Editing a minibinder against the cupin protein WbuC

The target is the WbuC cupin domain-containing protein from Bacteroidales, a cupin fold metalloprotein.

The target sequence: MEFDKEFLGKLLEQAMENPRLRQNFDLRTSSADTSQRMLNALQPQTEVSIHRHEKTAETVICLVGKLEEIIYEEVNEYVHEATSCCDDVIRQKSFKEVSRQVLSPAEGKFGIQIPAGAWHTINVIEPSVIFEAKDGAYNEFGNTTDKK

The starting binder, an 80-residue minibinder: QPFAPAAGELSPEQEQFLRQQRQQQQQQEREFEQLKRQYKDLKQQARQQGSMTREQRRRMRRLRRQLRQAVRDNPSLVQV

Predicted starting complex, target first:
């Protein structure tokens, strides 16, 4: 099955119809696949929380469109211990932007490697489709500031 | 609406995979939201009671397993 312009265009159409304004296409052969990889169609205005993957690096290749990958440094952390938090967690973390990298195939800017443990998010400028890859069959999504 | 992709050149196989995965992911999203609501409600009950019964602790563990399995089945549920 080919990932051509028509395929990616359809995935972007599905993303526009999704309330989250994005549409994942999982490329794993099963949930036990040791190679996490996907296409992710992203529309402008999609909201992605600042997050990190403690143990896995992430490779992002932009196939079409234009977006920014933004990396942050954590500052002024004030959190309750896990044993005390049932909704009483005070979010005292703040983030300082460390770098901002444009991905745009039209501008010759194709991809980025995000280090393990780096806090990051995206800002979608034009409708985009990216390929994402991470290590391991299952990763833990344990360190996001905006889990609800 | 204004976006009119060049979808007329999709193969039958491409159309089937896109439709099936979207439908599966929509169902996974609904199930995940339902599990999250149940988990949140149970946590709130425990806070109001000041403790958890044995049955509530068993249900909490089951909900956590179901949430983890849902994420393994569709990692995009947690913004990967």
């Amino acid at each position: 099955m080919e990932f051509d312009k028509e395929f990616l265009g359809k995935l972007l159409e599905q993303a526009m119809e999704n309330p989250r304004l994005r549409q994942n296409f999982d490329l794993r052969t099963s949930s036990a696949d040791t190679s996490q990889r996907m296409l992710n169609a992203l529309q402008p205005q999609t909201e992605v929380s600042i997050h990190r993957h403690e143990k896995t690096a992430e490779t992002v290749i932009c196939l079409v469109g234009k977006l920014e990958e933004i990396i942050y440094e954590e500052v002024n952390e004030y959190v309750h211990e896990a044993t005390s938090c049932c909704d009483d967690v005070i979010r005292q973390k703040s983030f300082k932007e460390v770098s901002r990298q444009v991905l745009s195939p039209a501008e010759g800017k194709f991809g980025i490697q995000i280090p393990a443990g780096a806090w990051h998010t995206i800002n979608v400028i034009e409708p985009s489709v990216i390929f994402e890859a991470k290590d391991g069959a299952y990763n833990e999504f344990g360190n996001t500031t905006d889990k609800k | 609406q204004p976006f009119a992709p060049a979808a007329g050149e999709l193969s039958p196989e491409q159309e089937q995979f896109l439709r099936q995965q979207r439908q599966q992911q929509q169902q996974q999203e609904r199930e995940f939201e339902q599990l999250k609501r149940q988990y949140k409600d149970l946590k709130q009950q425990a806070r109001q009671q000041g403790s958890m019964t044995r049955e509530q602790r068993r249900r909490m563990r089951r909900l956590r397993r179901q949430l983890r399995q849902a994420v393994r089945d569709n990692p995009s549920l947690v913004q990967v």

All structures and outcomes here are computed predictions, and none has been confirmed by experiment.

Our first candidate has glycine in place of Glu9, glutamate in place of Asp73 and glutamine in place of Val78. Engineered into the starting binder, these edits are predicted to loosen binding. Position 9 still grazes the target's Glu6, position 73 keeps its backbone hydrogen bond to the target's Arg28, and the new glutamine only brushes Asn139. The contacts don't explain the loss, and we keep the starting binder as the parent.

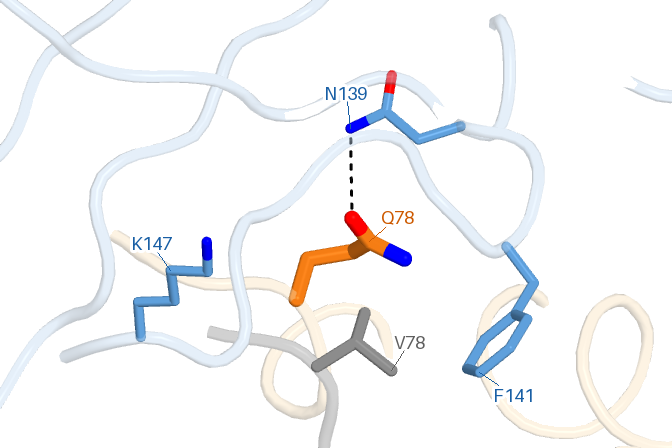
Glutamine in place of Val78 near the target's Asn139, Phe141 and Lys147, with the old side chain gray, the new one orange and target residues blue. Dashes in these pictures mark polar contacts in a single prediction; a bond that most other predictions lack is treated as absent in the text.

Next, methionine in place of Leu18, with tryptophan in place of Gln79, is expected to lower affinity. Leu18, in the binder's first helix, rests on the target's Phe7, Lys10 and Phe25, and its backbone hydrogen-bonds to the target's Gln14. Methionine picks up Leu11 but loses Phe25 and that bond. In the binder's tail, tryptophan settles against the target's Met38, His53, Tyr138 and their neighbours, which glutamine did not reach. So added contact need not make a better design.

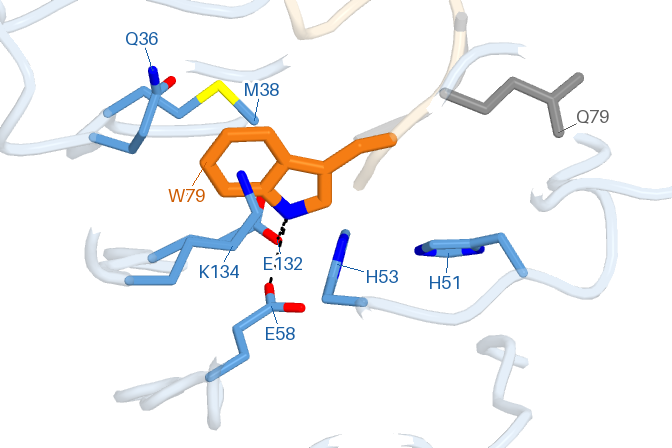
Tryptophan in place of Gln79, with the target's Gln36, Met38, His51, His53, Glu58, Glu132 and Lys134.

With alanine in place of Arg22, leucine in place of Val71 and aspartate in place of Gln79, predicted binding suffers. Alanine cannot make the arginine's salt bridge to the target's Glu17. Leucine sits on the target's Phe141 as valine did, and aspartate finds a salt bridge with the target's own Arg22. But the pose shifts, and the binder's Gln14 loses its hydrogen bonds to the target's Glu2 and Asp4. These losses may outweigh the new bridge.

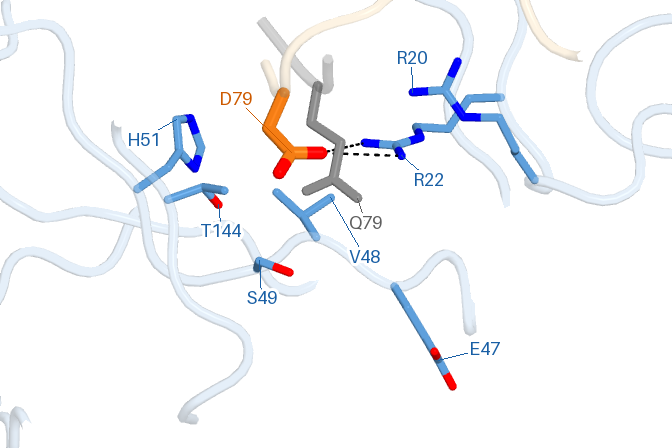
Aspartate in place of Gln79, with the target's Arg20, Arg22, Glu47, Val48, Ser49 and His51.

Now we introduce leucine in place of Ala6 and proline in place of Ser76, and modelled binding loosens. Leucine finds no lasting partner. Proline stays against the target's Asn24 and adds Met38, but the backbone hydrogen bond from this loop to the target's Arg20 is gone. Proline's ring restricts the backbone, which could be why.

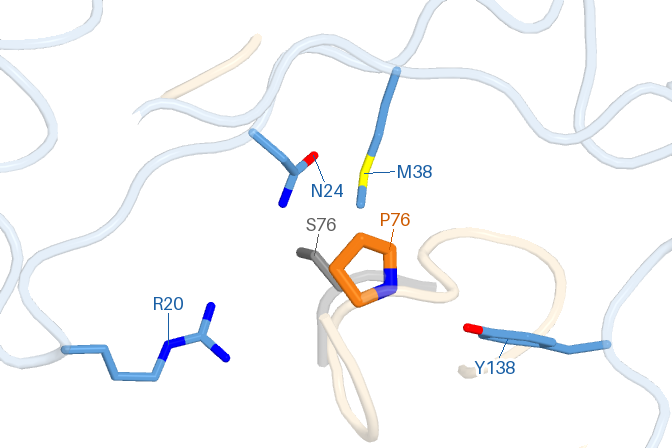
Proline in place of Ser76, with the target's Arg20, Asn24, Met38 and Tyr138.

Glutamine in place of Leu10 in the binder is expected to lower affinity sharply. The leucine, just ahead of the first helix, lies against the target's helical Glu6, Phe7 and Lys10. With glutamine, the binder cannot be placed with any confidence. This edit comes alone, so we can infer that the spot wants a hydrophobic side chain, to cover the aromatic ring and the carbon stems of its charged neighbours.

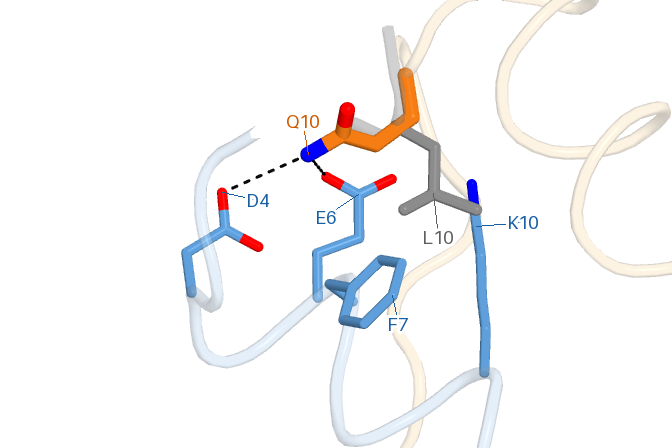
Glutamine in place of Leu10, with the target's Asp4, Glu6, Phe7 and Lys10.

On the matter of histidine in place of Lys36, asparagine in place of Arg68 and aspartate in place of Gln79, predicted binding improves. Histidine, like the lysine, makes no lasting contact. Asparagine, in the second helix, hydrogen-bonds to the backbone of the target's Glu140 and Phe141, where arginine had no regular partner. Aspartate again pairs with the target's Arg22, and this time the binder keeps its own Arg22. Elsewhere, the binder's Tyr39 meets Phe141 and its Arg64 pairs with Glu140. We can't credit any one edit, and all three go forward in the new parent.

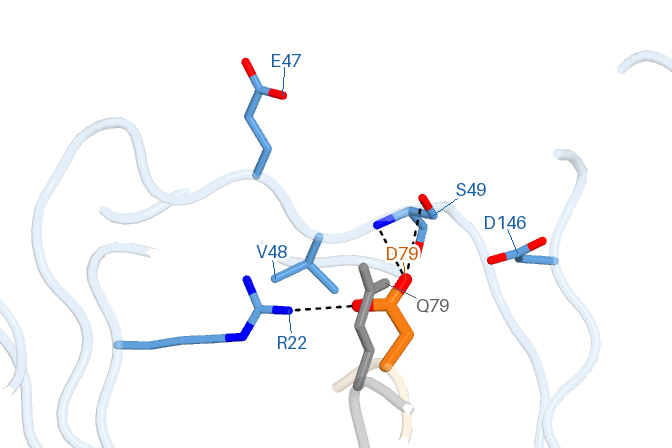
Aspartate in place of Gln79, with the target's Arg22, Glu47, Val48, Ser49 and Asp146.

Engineered into this parent, lysine in place of Leu10, phenylalanine in place of Gln21 and tryptophan in place of Asn74 are predicted to loosen binding greatly. No reliable pose emerges. Lysine would bring positive charge beside the target's Lys10, and phenylalanine cannot make the glutamine's hydrogen bond to the backbone of the target's Asp26. Asn74 was only grazing the target's Arg28. Given the earlier glutamine, losing Leu10 may be explanation enough.

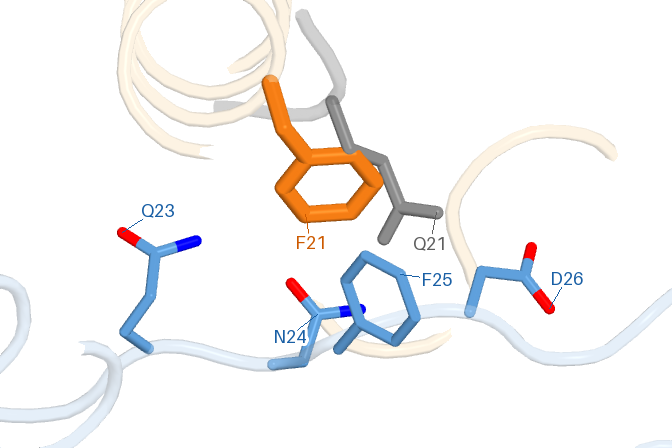
Phenylalanine in place of Gln21, with the target's Gln23, Asn24, Phe25 and Asp26.

Tryptophan in place of Phe3, together with proline in place of Asp73, is expected to lower affinity by a large margin. Again the binder has no dependable placement. In the parent, Phe3 nestles against the target's Lys5, Gly9, Leu12 and Val64, while Asp73 hydrogen-bonds to the target's Ser31. Tryptophan may be too bulky, or proline may distort the end of the second helix; this candidate cannot tell us which.

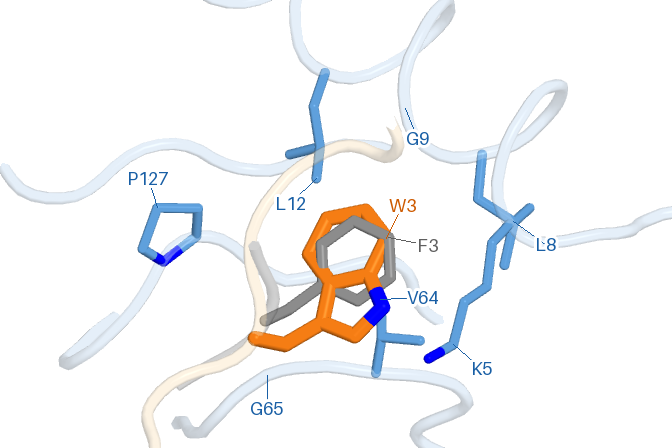
Tryptophan in place of Phe3, with the target's Lys5, Leu8, Gly9, Leu12 and Val64.

As for valine in place of the binder's Gln14, computed binding suffers. From the first helix, the glutamine lies against the target's Met1 and Phe7 and hydrogen-bonds to Asp4 and the backbone of Glu2. Valine, short and nonpolar, keeps only Phe7. A new salt bridge from the binder's Glu15 to the target's Lys10 apparently does not compensate.

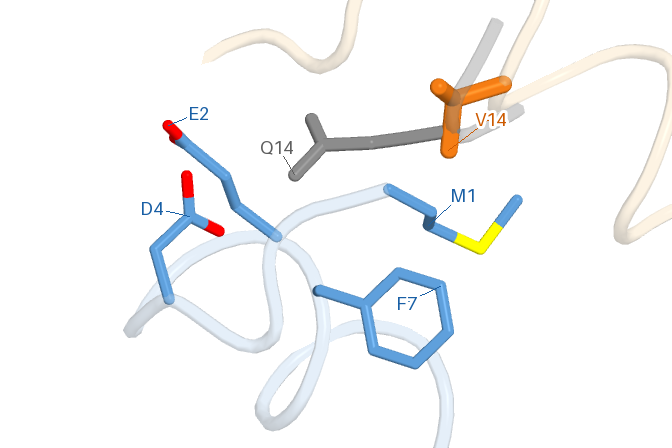
Valine in place of Gln14, with the target's Met1, Glu2, Asp4 and Phe7.

The next candidate has asparagine in place of Glu9, tryptophan in place of Leu18 and lysine in place of Arg22, and these are predicted to loosen binding. Asparagine sits a little more snugly on the target's Glu6. Tryptophan stays in the leucine's patch but gives up the target's Phe7 and the backbone bond to its Gln14. Lysine keeps the positive charge, yet the salt bridge to the target's Glu17 disappears. Arginine's reach and broad tip may matter as well as its charge.

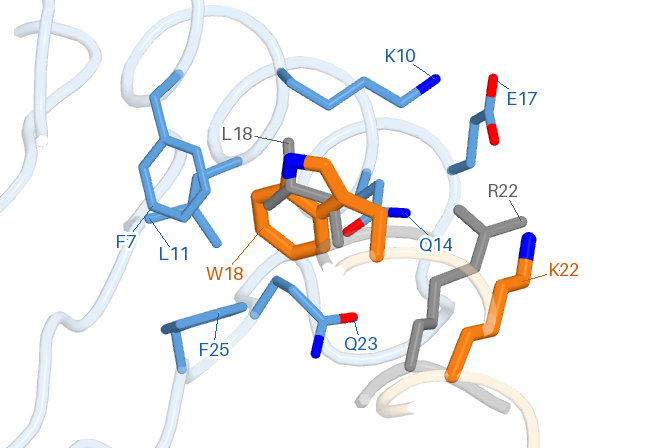
Tryptophan in place of Leu18 and lysine in place of Arg22, with the target's Phe7, Lys10, Leu11, Gln14, Glu17 and Phe25.

Histidine in place of Phe17, phenylalanine in place of Leu18 and glycine in place of Asn74 are expected to lower affinity steeply. Phe17 spans the target's Met1 and Phe25, and the more polar histidine holds only Met1. Phenylalanine at 18 covers the leucine's partners but loses the backbone bond to the target's Gln14. Glycine, like asparagine, just skims the target's Arg28. The binder's Gln21 and Arg22 also lose packing, so I suspect a disturbed seating of the first helix.

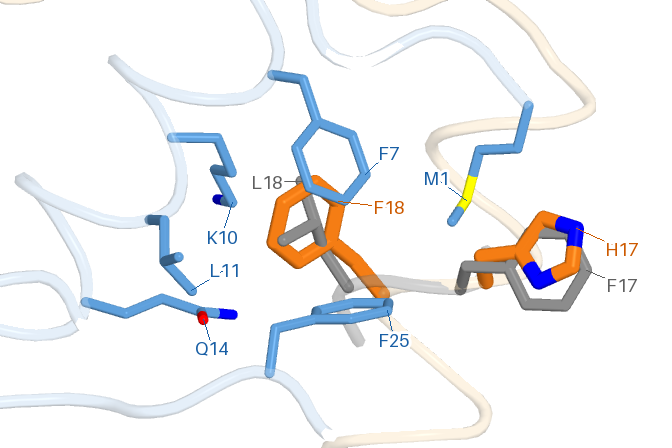
Phenylalanine in place of Leu18 and histidine in place of Phe17, with the target's Met1, Phe7, Lys10, Leu11, Gln14 and Phe25.

On the matter of leucine in place of the binder's Gln14, predicted binding suffers. Leucine is closer to glutamine in size than valine is, yet it too keeps only the target's Phe7. With either edit, the binder's Leu18 also leaves the target's Leu11, and its Gln21 loses the bond to Asp26. This suggests that the glutamine's hydrogen bonds help align the rest of the helix.

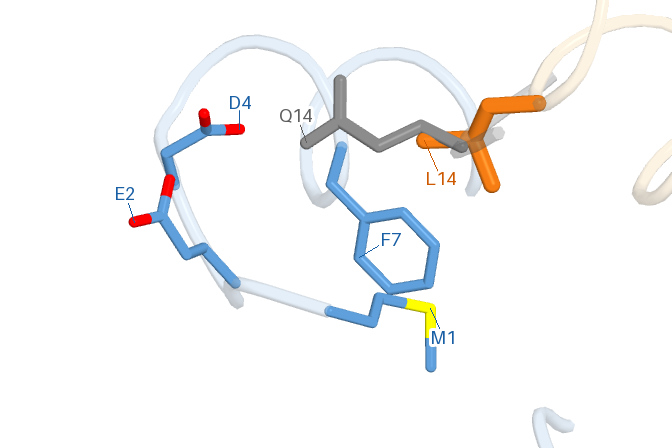
Leucine in place of Gln14, with the target's Met1, Glu2, Asp4 and Phe7.

Engineered into the parent, proline in place of Val80 is predicted to tighten binding. At the very end of the binder, valine had only glancing contacts. Proline tucks against the target's Arg22, Val48 and Ile122, and the backbone at both 79 and 80 now hydrogen-bonds to the target's His51. The ring plausibly holds a loose tail in a shape that fits. This edit earns the credit alone, and the candidate becomes the parent.

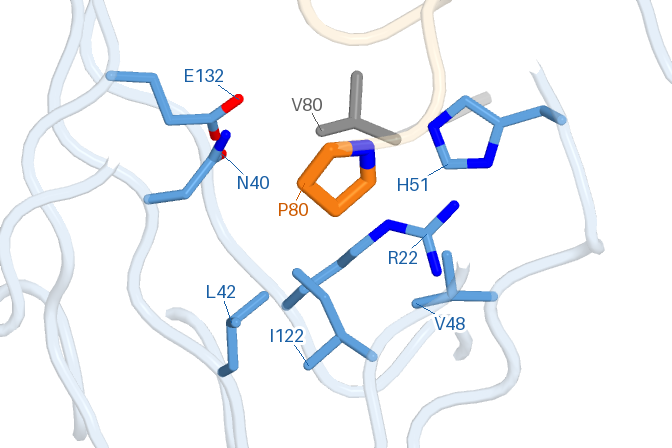
Proline in place of Val80, with the target's Arg22, Asn40, Leu42, Val48, His51, Ile122 and Glu132.

Glutamine in place of Ala6, histidine in place of Pro75 and threonine in place of Asp79 are expected to lower affinity. Glutamine loses the alanine's contact with the target's Glu6. Histidine gains hydrogen bonds to the target's Arg28 and Gln36 but leaves Asp26 and Met38. Neutral threonine gives up the salt bridge to the target's Arg22 and the bonds to Ser49 and His51, turning to Arg20 instead. The binder's Glu29 also loses its bridge to that arginine. Trading charge pairs for hydrogen bonds may be the cost here.

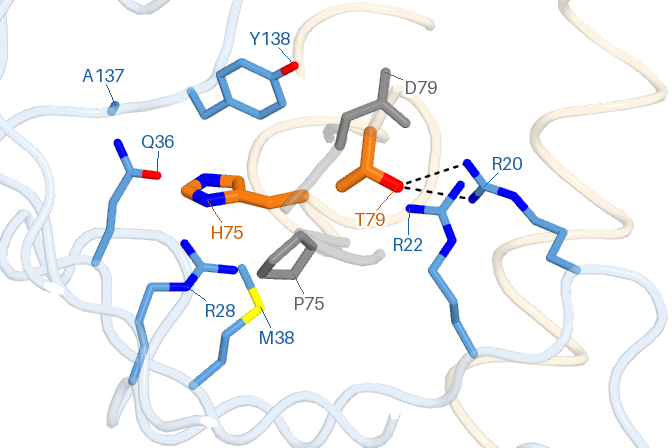
Threonine in place of Asp79 and histidine in place of Pro75, with the target's Arg20, Arg22, Arg28, Gln36, Met38 and Tyr138.

With tyrosine in place of Ala4 and glycine in place of Ser76, modelled binding improves. Tyrosine only brushes the target's Met16, where alanine had no lasting contact. Glycine drops the contact with the target's Asn24 but, unlike the earlier proline, keeps the backbone bond to Arg20. Elsewhere the binder's Glu29 gains a hydrogen bond to the target's Asn18, and its Asn68 gains one to the backbone of Gly142, while some other contacts go. Glycine may let the loop settle, though the contacts give no clear cause. Both edits carry forward into the new parent.

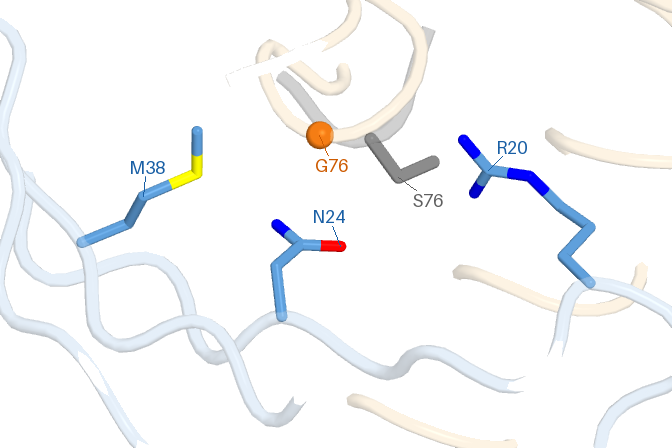
Glycine in place of Ser76, with the target's Arg20, Asn24 and Met38.

Now we introduce asparagine in place of Glu9, glutamate in place of Gln21 and asparagine in place of His36, and predicted binding loosens dramatically. The edit at 9 removes a like charge beside the target's Glu6, which sounds helpful. But Gln21 lay against the target's Phe25 and Asp26, bonding to the latter's backbone, and glutamate holds none of this. Repulsion from Asp26 is a likely reason. Position 36, where histidine had come to rest on the target's Phe141, now hardly reaches it.

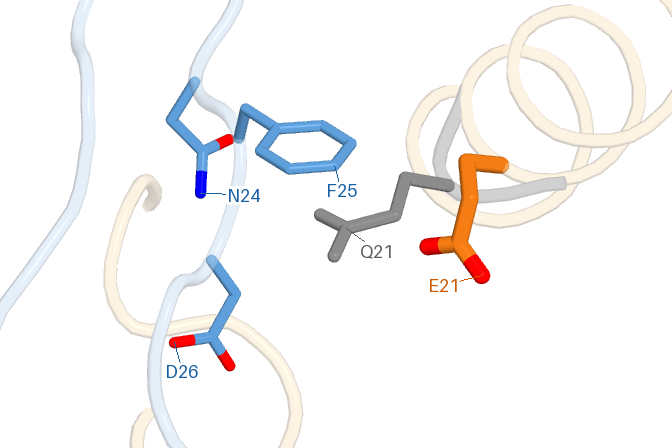
Glutamate in place of Gln21, with the target's Asn24, Phe25 and Asp26.

Proline in place of Ala6, with phenylalanine in place of Gln14, is expected to lower affinity severely. Position 6 has no lasting contact before or after. Phenylalanine keeps the target's Met1 and Phe7 but cannot hydrogen-bond to Glu2 or Asp4. The pose shifts, and the binder's Phe17, Leu18 and Gln21 each lose packing. Proline may contribute, but the pattern echoes valine and leucine at 14.

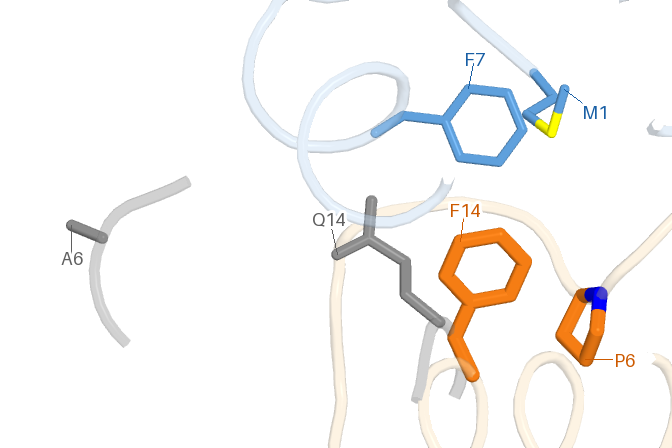
Phenylalanine in place of Gln14 and proline in place of Ala6, with the target's Met1 and Phe7 and the old binder laid onto the new pose.

The best design overall is therefore the candidate that brought in Tyr4 and Gly76, which also carries His36, Asn68, Asp79 and Pro80. Its modelled interface is confident, and it is predicted to bind far better than the starting binder.

Its sequence: QPFYPAAGELSPEQEQFLRQQRQQQQQQEREFEQLHRQYKDLKQQARQQGSMTREQRRRMRRLRRQLNQAVRDNPGLVDP

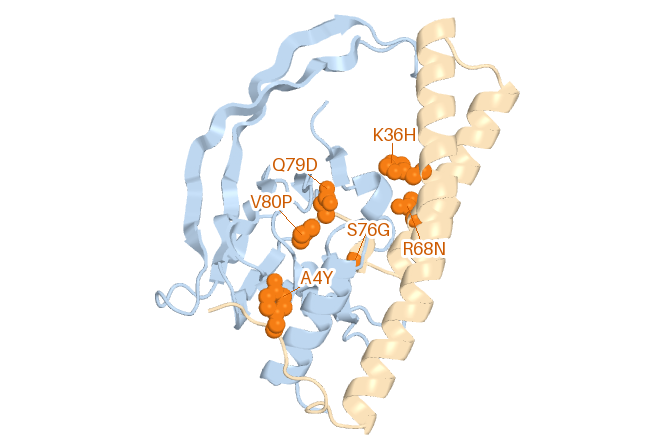
The whole final complex, with the target pale blue, the binder pale orange and the side chains that differ from the start as orange spheres.

So what does this target want? The predictions favor keeping the binder's first helix and the loop before it seated on the target's N-terminal region and Phe25. Single edits give the firmest guidance: a hydrophobic leucine at 10, and a glutamine at 14 that both packs and hydrogen-bonds. Combined edits point, less certainly, to phenylalanine at 3 and 17, leucine at 18, neutral glutamine at 21, and arginine at 22 to meet the target's Glu17.

Farther along, the predictions favor the binder's Phe32, His36 and Tyr39 gathered on the target's Phe141, with asparagine at 68 bonding to the nearby backbone. In the tail they favor a residue at 76, such as glycine, that preserves the backbone bond to the target's Arg20, an aspartate at 79 facing the target's Arg22 and, most clearly, proline at 80. They argue against polar side chains at 10, nonpolar ones at 14, negative charge at 21, and bulk that adds packing at the price of an existing hydrogen bond.